# Editing a nanobody against a DUF3368 domain-containing protein

Our target is a DUF3368 domain-containing protein from Cyanophyceae: MIVISDTSAITNLASINKLALLPLLYQQVIIPEAVYRELVDIEPPVPGSAEVQAASWLEVKLITNREVVERLQTEVRLDPGESEAIALVLELGADLLLIDERRGRAEADRLGIKITGLLGILVEAKR

Our starting nanobody, numbered sequentially rather than by an antibody scheme: QVQLVESGGGLVQPGRSLRLSCAASGYDGIPKVMAWYRQAPGKQRELVASIGLLGSTDYADSVKGRFTISRDNGKNTVYLQMNSLKPEDTAVYYCNVRYRDYWGQGTQVTVSS

The two are predicted to dock like this:
């Protein structure tokens, strides 16, 4: 199972101290470089910044198909993290995208990408 | 204080191999992506290969099938096995921990008859 996350799902889980659900449910999660930068290169630190830097279950992967990223940014007007996350799903044939941002979720759905977010993760964890 | 130390460069004939090493120390947290870049005279620095903490790899098209990146997480060390070297591979090779822009000093690789 290949699981990719956008920034929003990580910050939302971190804000409620539930980031540990990600390795519990999915064992490992992949994020694109832009998502990692959004989590660790911001001052003051966003929720989850320190946890993500220390996380052994989190893989960071570089995007190779910049054309898809550019189209999502210019035509769909998604931010860099969302654009790279969706592009990475398409590159890897990922099974699930963790995303809470409305425009990113809508584009992922239009492309046939399976998505979940904070609420879906919490529901799954209760089972 | 983050330090990256590259080694393994040298002068070799075309068709031969070299193995580069880079050890990272002083890094706060776990290095997520370690990479090799190279810069030839008069050229921009370019990504050669990268490797994630859990083993995902990416290669520049020009080295795919010839170069292999690997890492030893216990030593925070990244390696670049360079086979079938060509004169076009002549460059200074730099080790990098991506994010926060930590760079080594570089090691020279020269491929010449």
């Amino acid at each position: 199972m290949i699981v990719i996350s956008d920034t929003s799902a990580i910050t939302n889980l971190a804000s409620i101290n539930k980031l540990a659900l990600l390795p519990l449910l999915y064992q490992q999660v992949i994020i694109p470089e832009a998502v990692y930068r959004e989590l660790v290169d911001i001052e003051p630190p966003v929720p989850g910044s320190a946890e993500v830097q220390a996380a052994s279950w989190l893989e960071v992967k570089l995007i190779t198909n910049r054309e898809v990223v550019e189209r999502l940014q210019t035509e769909v007007r998604l931010d860099p993290g969302e654009s790279e996350a969706i592009a990475l799903v398409l590159e890897l044939g990922a099974d699930l995208l963790l995303i809470d941002e409305r425009r990113g979720r809508a584009e992922a759905d239009r492309l046939g990408i399976k998505i979940t977010g904070l609420l879906g993760i919490l529901v799954e964890a209760k089972r | 204080q983050v330090q990256l130390v590259e080694s393994g460069g040298g002068l070799v004939q075309p068709g031969r191999s070299l193995r580069l090493s880079c050890a990272a120390s002083g890094y706060d947290g776990i290095p997520k992506v370690m990479a090799w870049y190279r810069q030839a005279p008069g050229k921009q620095r370019e990504l050669v290969a990268s490797i994630g903490l859990l083993g995902s790899t990416d290669y520049a098209d020009s080295v795919k099938g010839r170069f292999t990146i690997s890492r030893d997480n216990g030593k925070n060390t990244v390696y670049l096995q360079m086979n079938s070297l060509k004169p076009e591979d002549t460059a200074v090779y730099y080790c990098n921990v991506r994010y926060r822009d930590y760079w080594g000093q570089g090691t020279q690789v020269t491929v010449s008859s």

Every structure and binding outcome here is a prediction, with no affinity measurement behind it.

## L54R/S56D

We begin in the binder's CDR2 loop. Leu54 rests against target Gln28 and Glu59, and both Ser56 and the Leu54 backbone hydrogen-bond to that glutamate.

With arginine and aspartate in their places, the design is expected to be a stronger binder and becomes the current lead. The pose shifts: Arg54 forms a salt bridge with target Glu59, while Asp56 meets target Lys61 and Leu62, hydrogen-bonding to the latter's backbone. Matching charges probably help, though we cannot divide the credit between the edits.

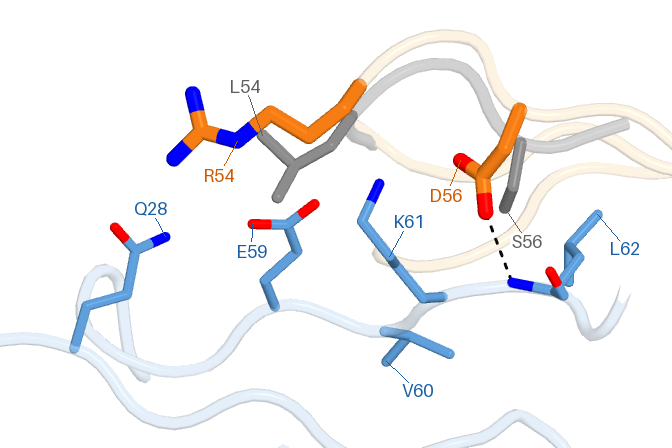
L54R/S56D near target Glu59, Lys61 and Leu62, with the old binder laid onto the new pose, old side chains gray, new ones orange and target residues blue. The close-ups each come from a single predicted structure, whose polar contacts are dashed; the text goes by what most predictions agree on, which may be fewer bonds.

## L53V

Next door, binder Leu53, now without a lasting target contact, shrinks to valine.

We expect a stronger binder and keep the edit. Val53 has no steady partner either, so the contacts do not explain the gain.

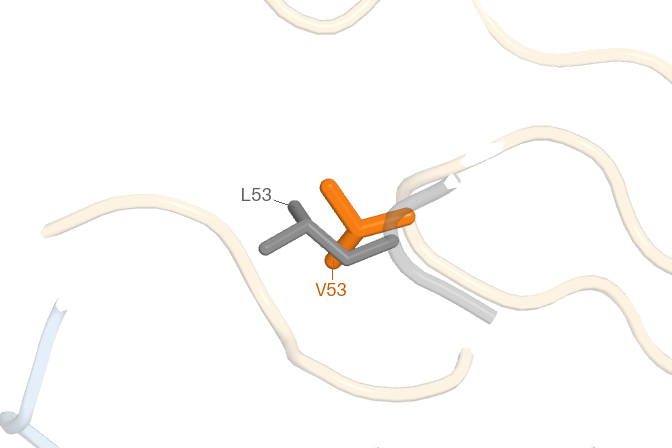
L53V, with no target residue close enough to draw.

## Y99H

Now to CDR3, where histidine replaces binder Tyr99. The tyrosine hydrogen-bonds to target Glu33 and also lies against target Tyr36, Arg37 and Asp41.

This variant is expected to be a far weaker binder, so tyrosine stays. No reliable pose emerges; perhaps the smaller, more polar ring suits this largely helical surface less well.

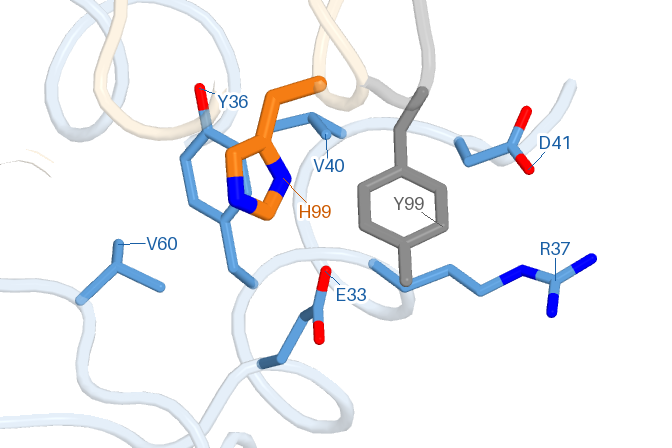
Y99H laid onto the earlier pose, near target Glu33, Tyr36, Arg37 and Asp41.

## G52D

Back in CDR2, binder Gly52 only grazes target Leu62. This step makes it aspartate.

A stronger binder is expected, and the current lead gains Asp52. It fits against target Lys61 and Leu62, forming a salt bridge with the lysine and taking over the hydrogen bond to the leucine's backbone. Binder Asp56 lets go of that leucine and also pairs with the lysine. Surrounding a positive charge with carboxylates plausibly helps, as may filling the space glycine leaves.

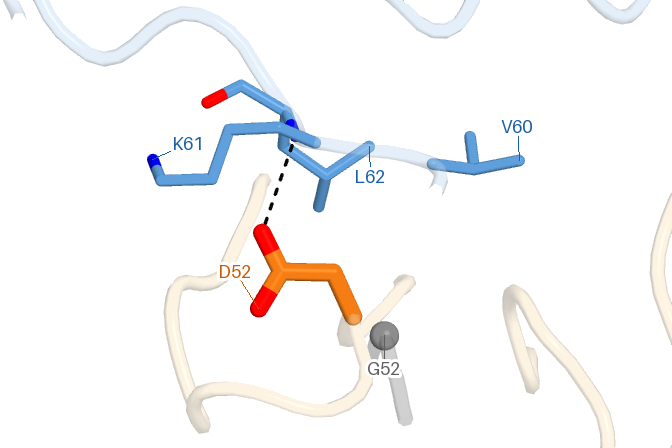
G52D beside target Val60, Lys61 and Leu62.

## D52L/Y99M

Here leucine replaces that aspartate beside target Lys61 and Leu62, and methionine replaces binder Tyr99, which now also reaches Val40 on the target helix.

The result is expected to be a much weaker binder and is dropped. It has no trustworthy pose. Both edits remove hydrogen-bonding groups, and either could be responsible.

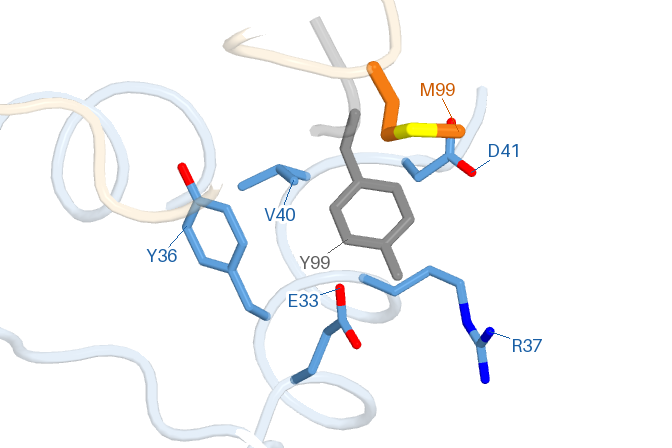
Y99M from the paired edit, laid onto the earlier pose near target Glu33, Tyr36 and Arg37.

## Y99K

What about lysine for binder Tyr99, whose target neighbors include the acidic Glu33 and Asp41?

We expect a far weaker binder, so the current lead stands. The variant cannot be placed with confidence. A flexible positive chain apparently cannot stand in for a broad ring and its hydroxyl.

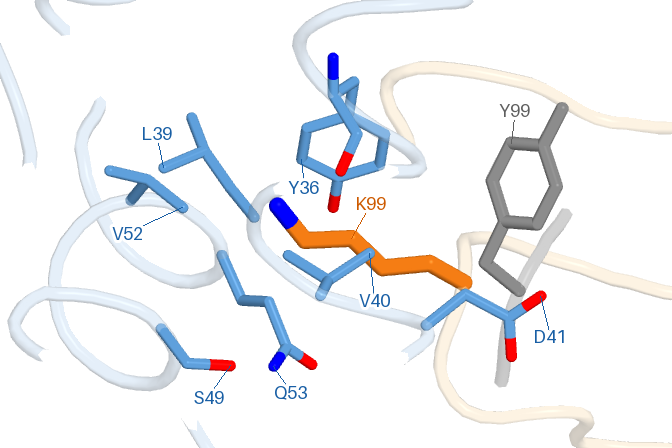
Y99K laid onto the earlier pose, near target Tyr36, Val40, Asp41 and Gln53.

## R54K

Binder Arg54 pairs with target Glu59 and leans on target Lys61. Here it becomes lysine.

This is expected to be a weaker binder, and arginine stays. Lys54 keeps the salt bridge but misses target Lys61, while binder Val53 and Asp56 lose touch with target Glu59 and Thr64, respectively. Arginine's flat guanidinium group likely supplies packing as well as charge.

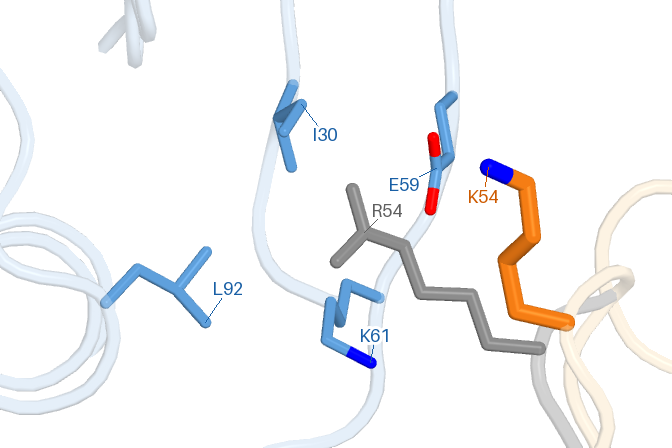
R54K with target Ile30, Glu59, Lys61 and Leu92.

## D58N

Binder Asp58, in CDR2, now just brushes target Leu62. Asparagine removes its charge.

Expected binding is about the same, and the edit is not kept. Asn58 skims target Leu62 and Ile63, and binder Val33 gains contact with that leucine. The charge seems to matter little at this edge.

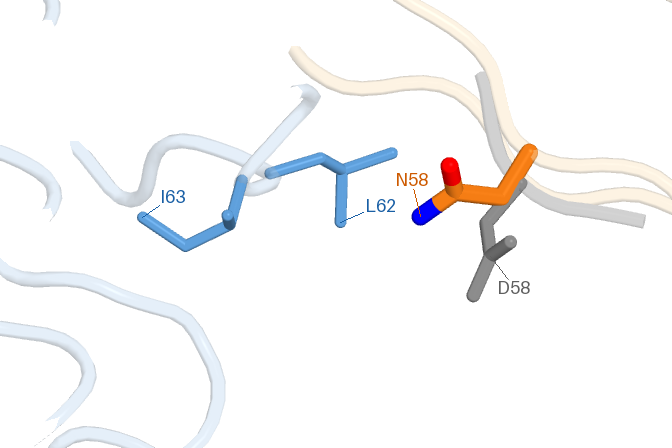
D58N beside target Leu62 and Ile63.

## Y99N

This step puts asparagine in place of binder Tyr99, which spans the target surface from Glu33 to Asp41.

A much weaker binder is expected, so we keep tyrosine. There is no dependable pose. An amide can hydrogen-bond, but probably lacks the reach and area of the ring.

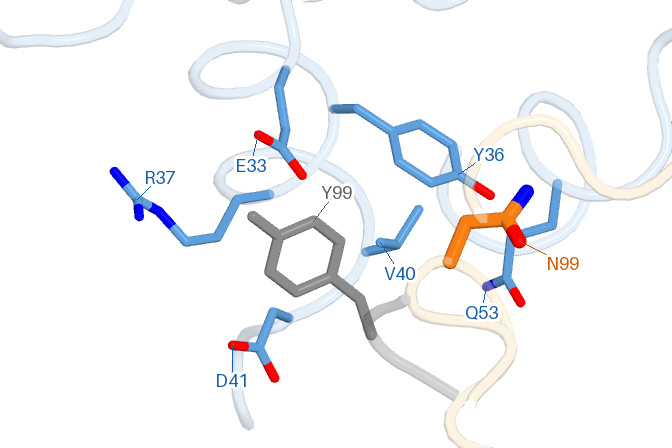
Y99N laid onto the earlier pose, near target Glu33, Tyr36, Val40 and Asp41.

## T57A

In CDR2, binder Thr57 makes only glancing contact with target Leu62. It is trimmed to alanine.

The design is expected to be a stronger binder and becomes the current lead. Ala57 touches the same leucine just as lightly, leaving the gain unexplained by contacts.

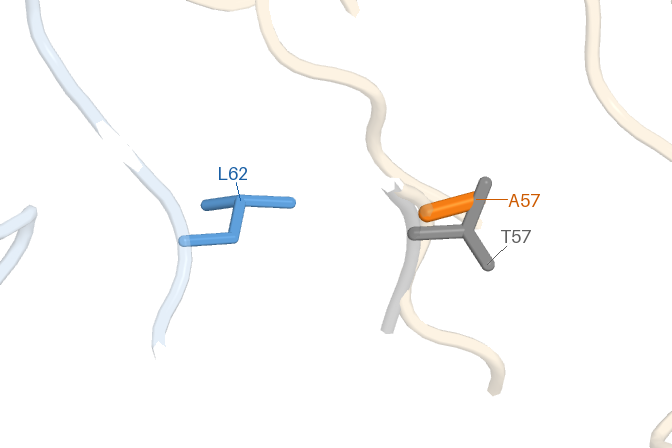
T57A beside target Leu62.

## K32A

Over in CDR1, alanine replaces binder Lys32, which lies against target Tyr36 and Val60 and hydrogen-bonds to the target backbone at Ala55 and Leu58.

We expect a far weaker binder, and lysine stays. No convincing pose remains, presumably because a methyl group offers neither the long chain for packing nor the ammonium tip for backbone carbonyls.

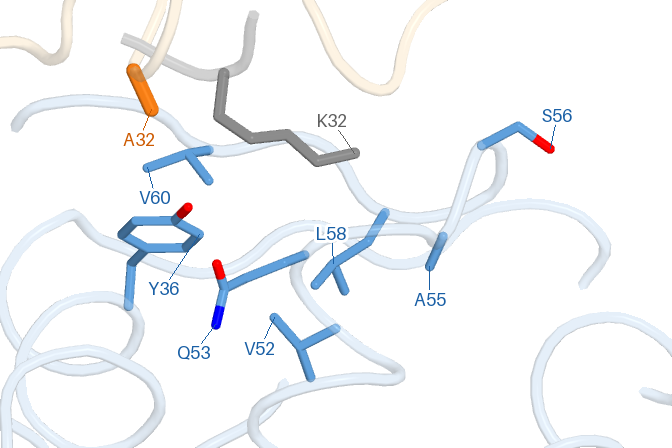
K32A among target Tyr36, Ala55, Leu58 and Val60.

## R54Y

We return to binder Arg54, against target Glu59 and Lys61, this time with tyrosine.

The variant is expected to be a much weaker binder and is set aside. Tyr54 touches both residues but cannot form the salt bridge; binder Val53 also loses target Glu59, and binder Tyr99 loses target Val40. Lysine's milder penalty suggests that positive charge matters here.

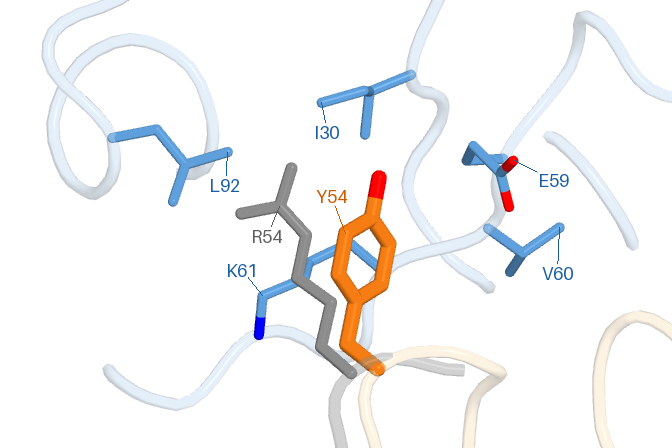
R54Y near target Glu59, Val60 and Lys61.

## D52V/D58E

Binder Asp52, bonded to target Lys61 and the Leu62 backbone, becomes valine. Binder Asp58, at the fringe of that leucine, becomes glutamate.

We expect a comparable binder, and the current lead is unchanged. Binder Val52 trades polar bonds for packing against target Val60 and Leu62. Glu58 also meets that leucine, but approaches the like-charged target Glu33. New packing may offset the lost bonds, so aspartate at 52 is not indispensable, at least in this pairing.

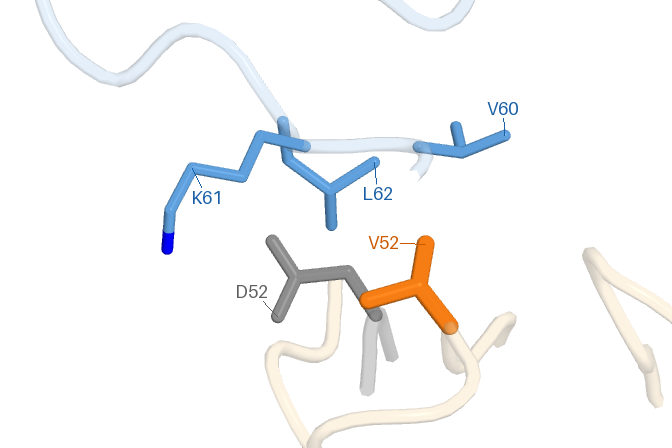
D52V from the paired edit, beside target Val60, Lys61 and Leu62.

## I51Q/R100Q

Glutamine now replaces both binder Ile51, in CDR2 and scarcely touching target Leu62, and binder Arg100, in CDR3 and hydrogen-bonded to target Gln53.

Expected binding hardly changes, and neither edit is carried forward. Gln51 stays peripheral, Gln100 loses the hydrogen bond, and binder Tyr99 gains one to target Arg37. These changes may be minor or may cancel.

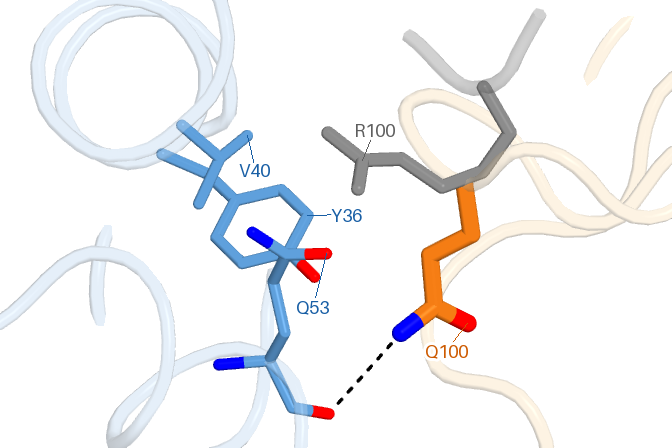
R100Q from the paired edit, near target Tyr36, Val40 and Gln53.

## R54M/Y99H

Methionine replaces binder Arg54, the partner of target Glu59, while histidine replaces binder Tyr99 on the target helix.

Together they are expected to give a far weaker binder, and both are dropped. The pose is uncertain. Losing the salt bridge may compound the cost seen with histidine alone.

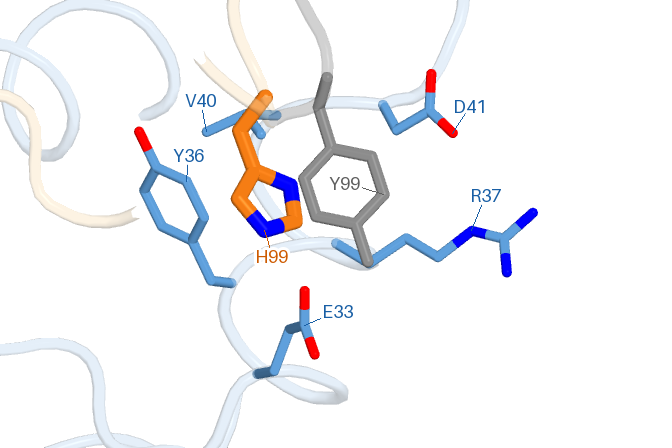
Y99H from R54M/Y99H, laid onto the earlier pose near target Glu33, Tyr36 and Asp41.

## Y27N/Y99H

Binder Tyr27, in CDR1, only brushes target Gln53. It becomes asparagine, while histidine again replaces binder Tyr99 against the helix.

This is expected to be a weaker binder, so the current lead holds. Asn27 has no steady contact, but His99 keeps tyrosine's neighbors and hydrogen-bonds to target Glu33 and Asp41. Histidine can therefore fit in this pairing, though the contacts do not show why Y27N softens the loss. Repulsion as binder Arg98 nears target Arg37 may contribute to the remaining penalty.

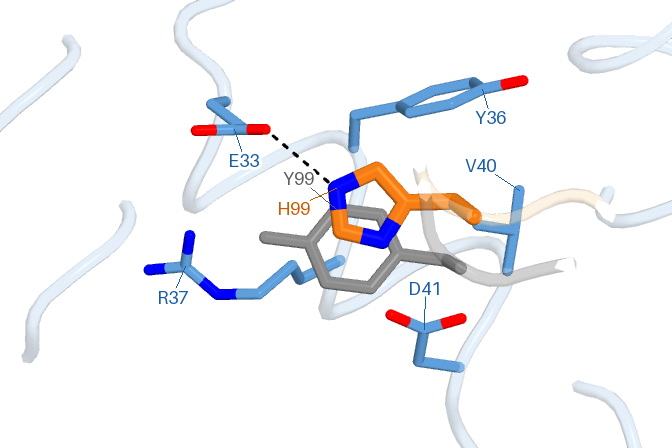
Y99H from Y27N/Y99H, with target Glu33, Tyr36, Arg37, Val40 and Asp41.

## G52D/L53V/L54R/S56D/T57A

These edits make up the best design, expected to be a far stronger binder than the start, with a confidently predicted interface: QVQLVESGGGLVQPGRSLRLSCAASGYDGIPKVMAWYRQAPGKQRELVASIDVRGDADYADSVKGRFTISRDNGKNTVYLQMNSLKPEDTAVYYCNVRYRDYWGQGTQVTVSS

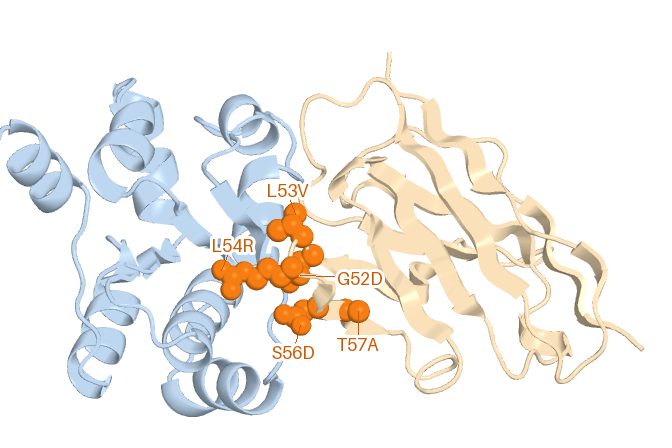
The final complex, with the target pale blue, the binder pale orange and side chains that differ from the start as orange spheres.

So what does this target want? Along its strand at Glu59 and Lys61, the predictions favor complementary charges: arginine at binder position 54 and aspartates at 52 and 56, although valine at 52 is tolerated alongside D58E. They also favor the smaller binder residues Val53 and Ala57, for unclear reasons.

Against the target helix they favor binder Tyr99, with its broad ring and hydroxyl, while binder Lys32 supplies a long side chain that reaches the target backbone. Binder Arg98 pairs with target Glu33, but no edit tests it. Binder positions 51, 58 and 100 look more forgiving.

For predicted binding, avoid trimming the binder's Lys32, removing the positive charge at 54, or replacing Tyr99.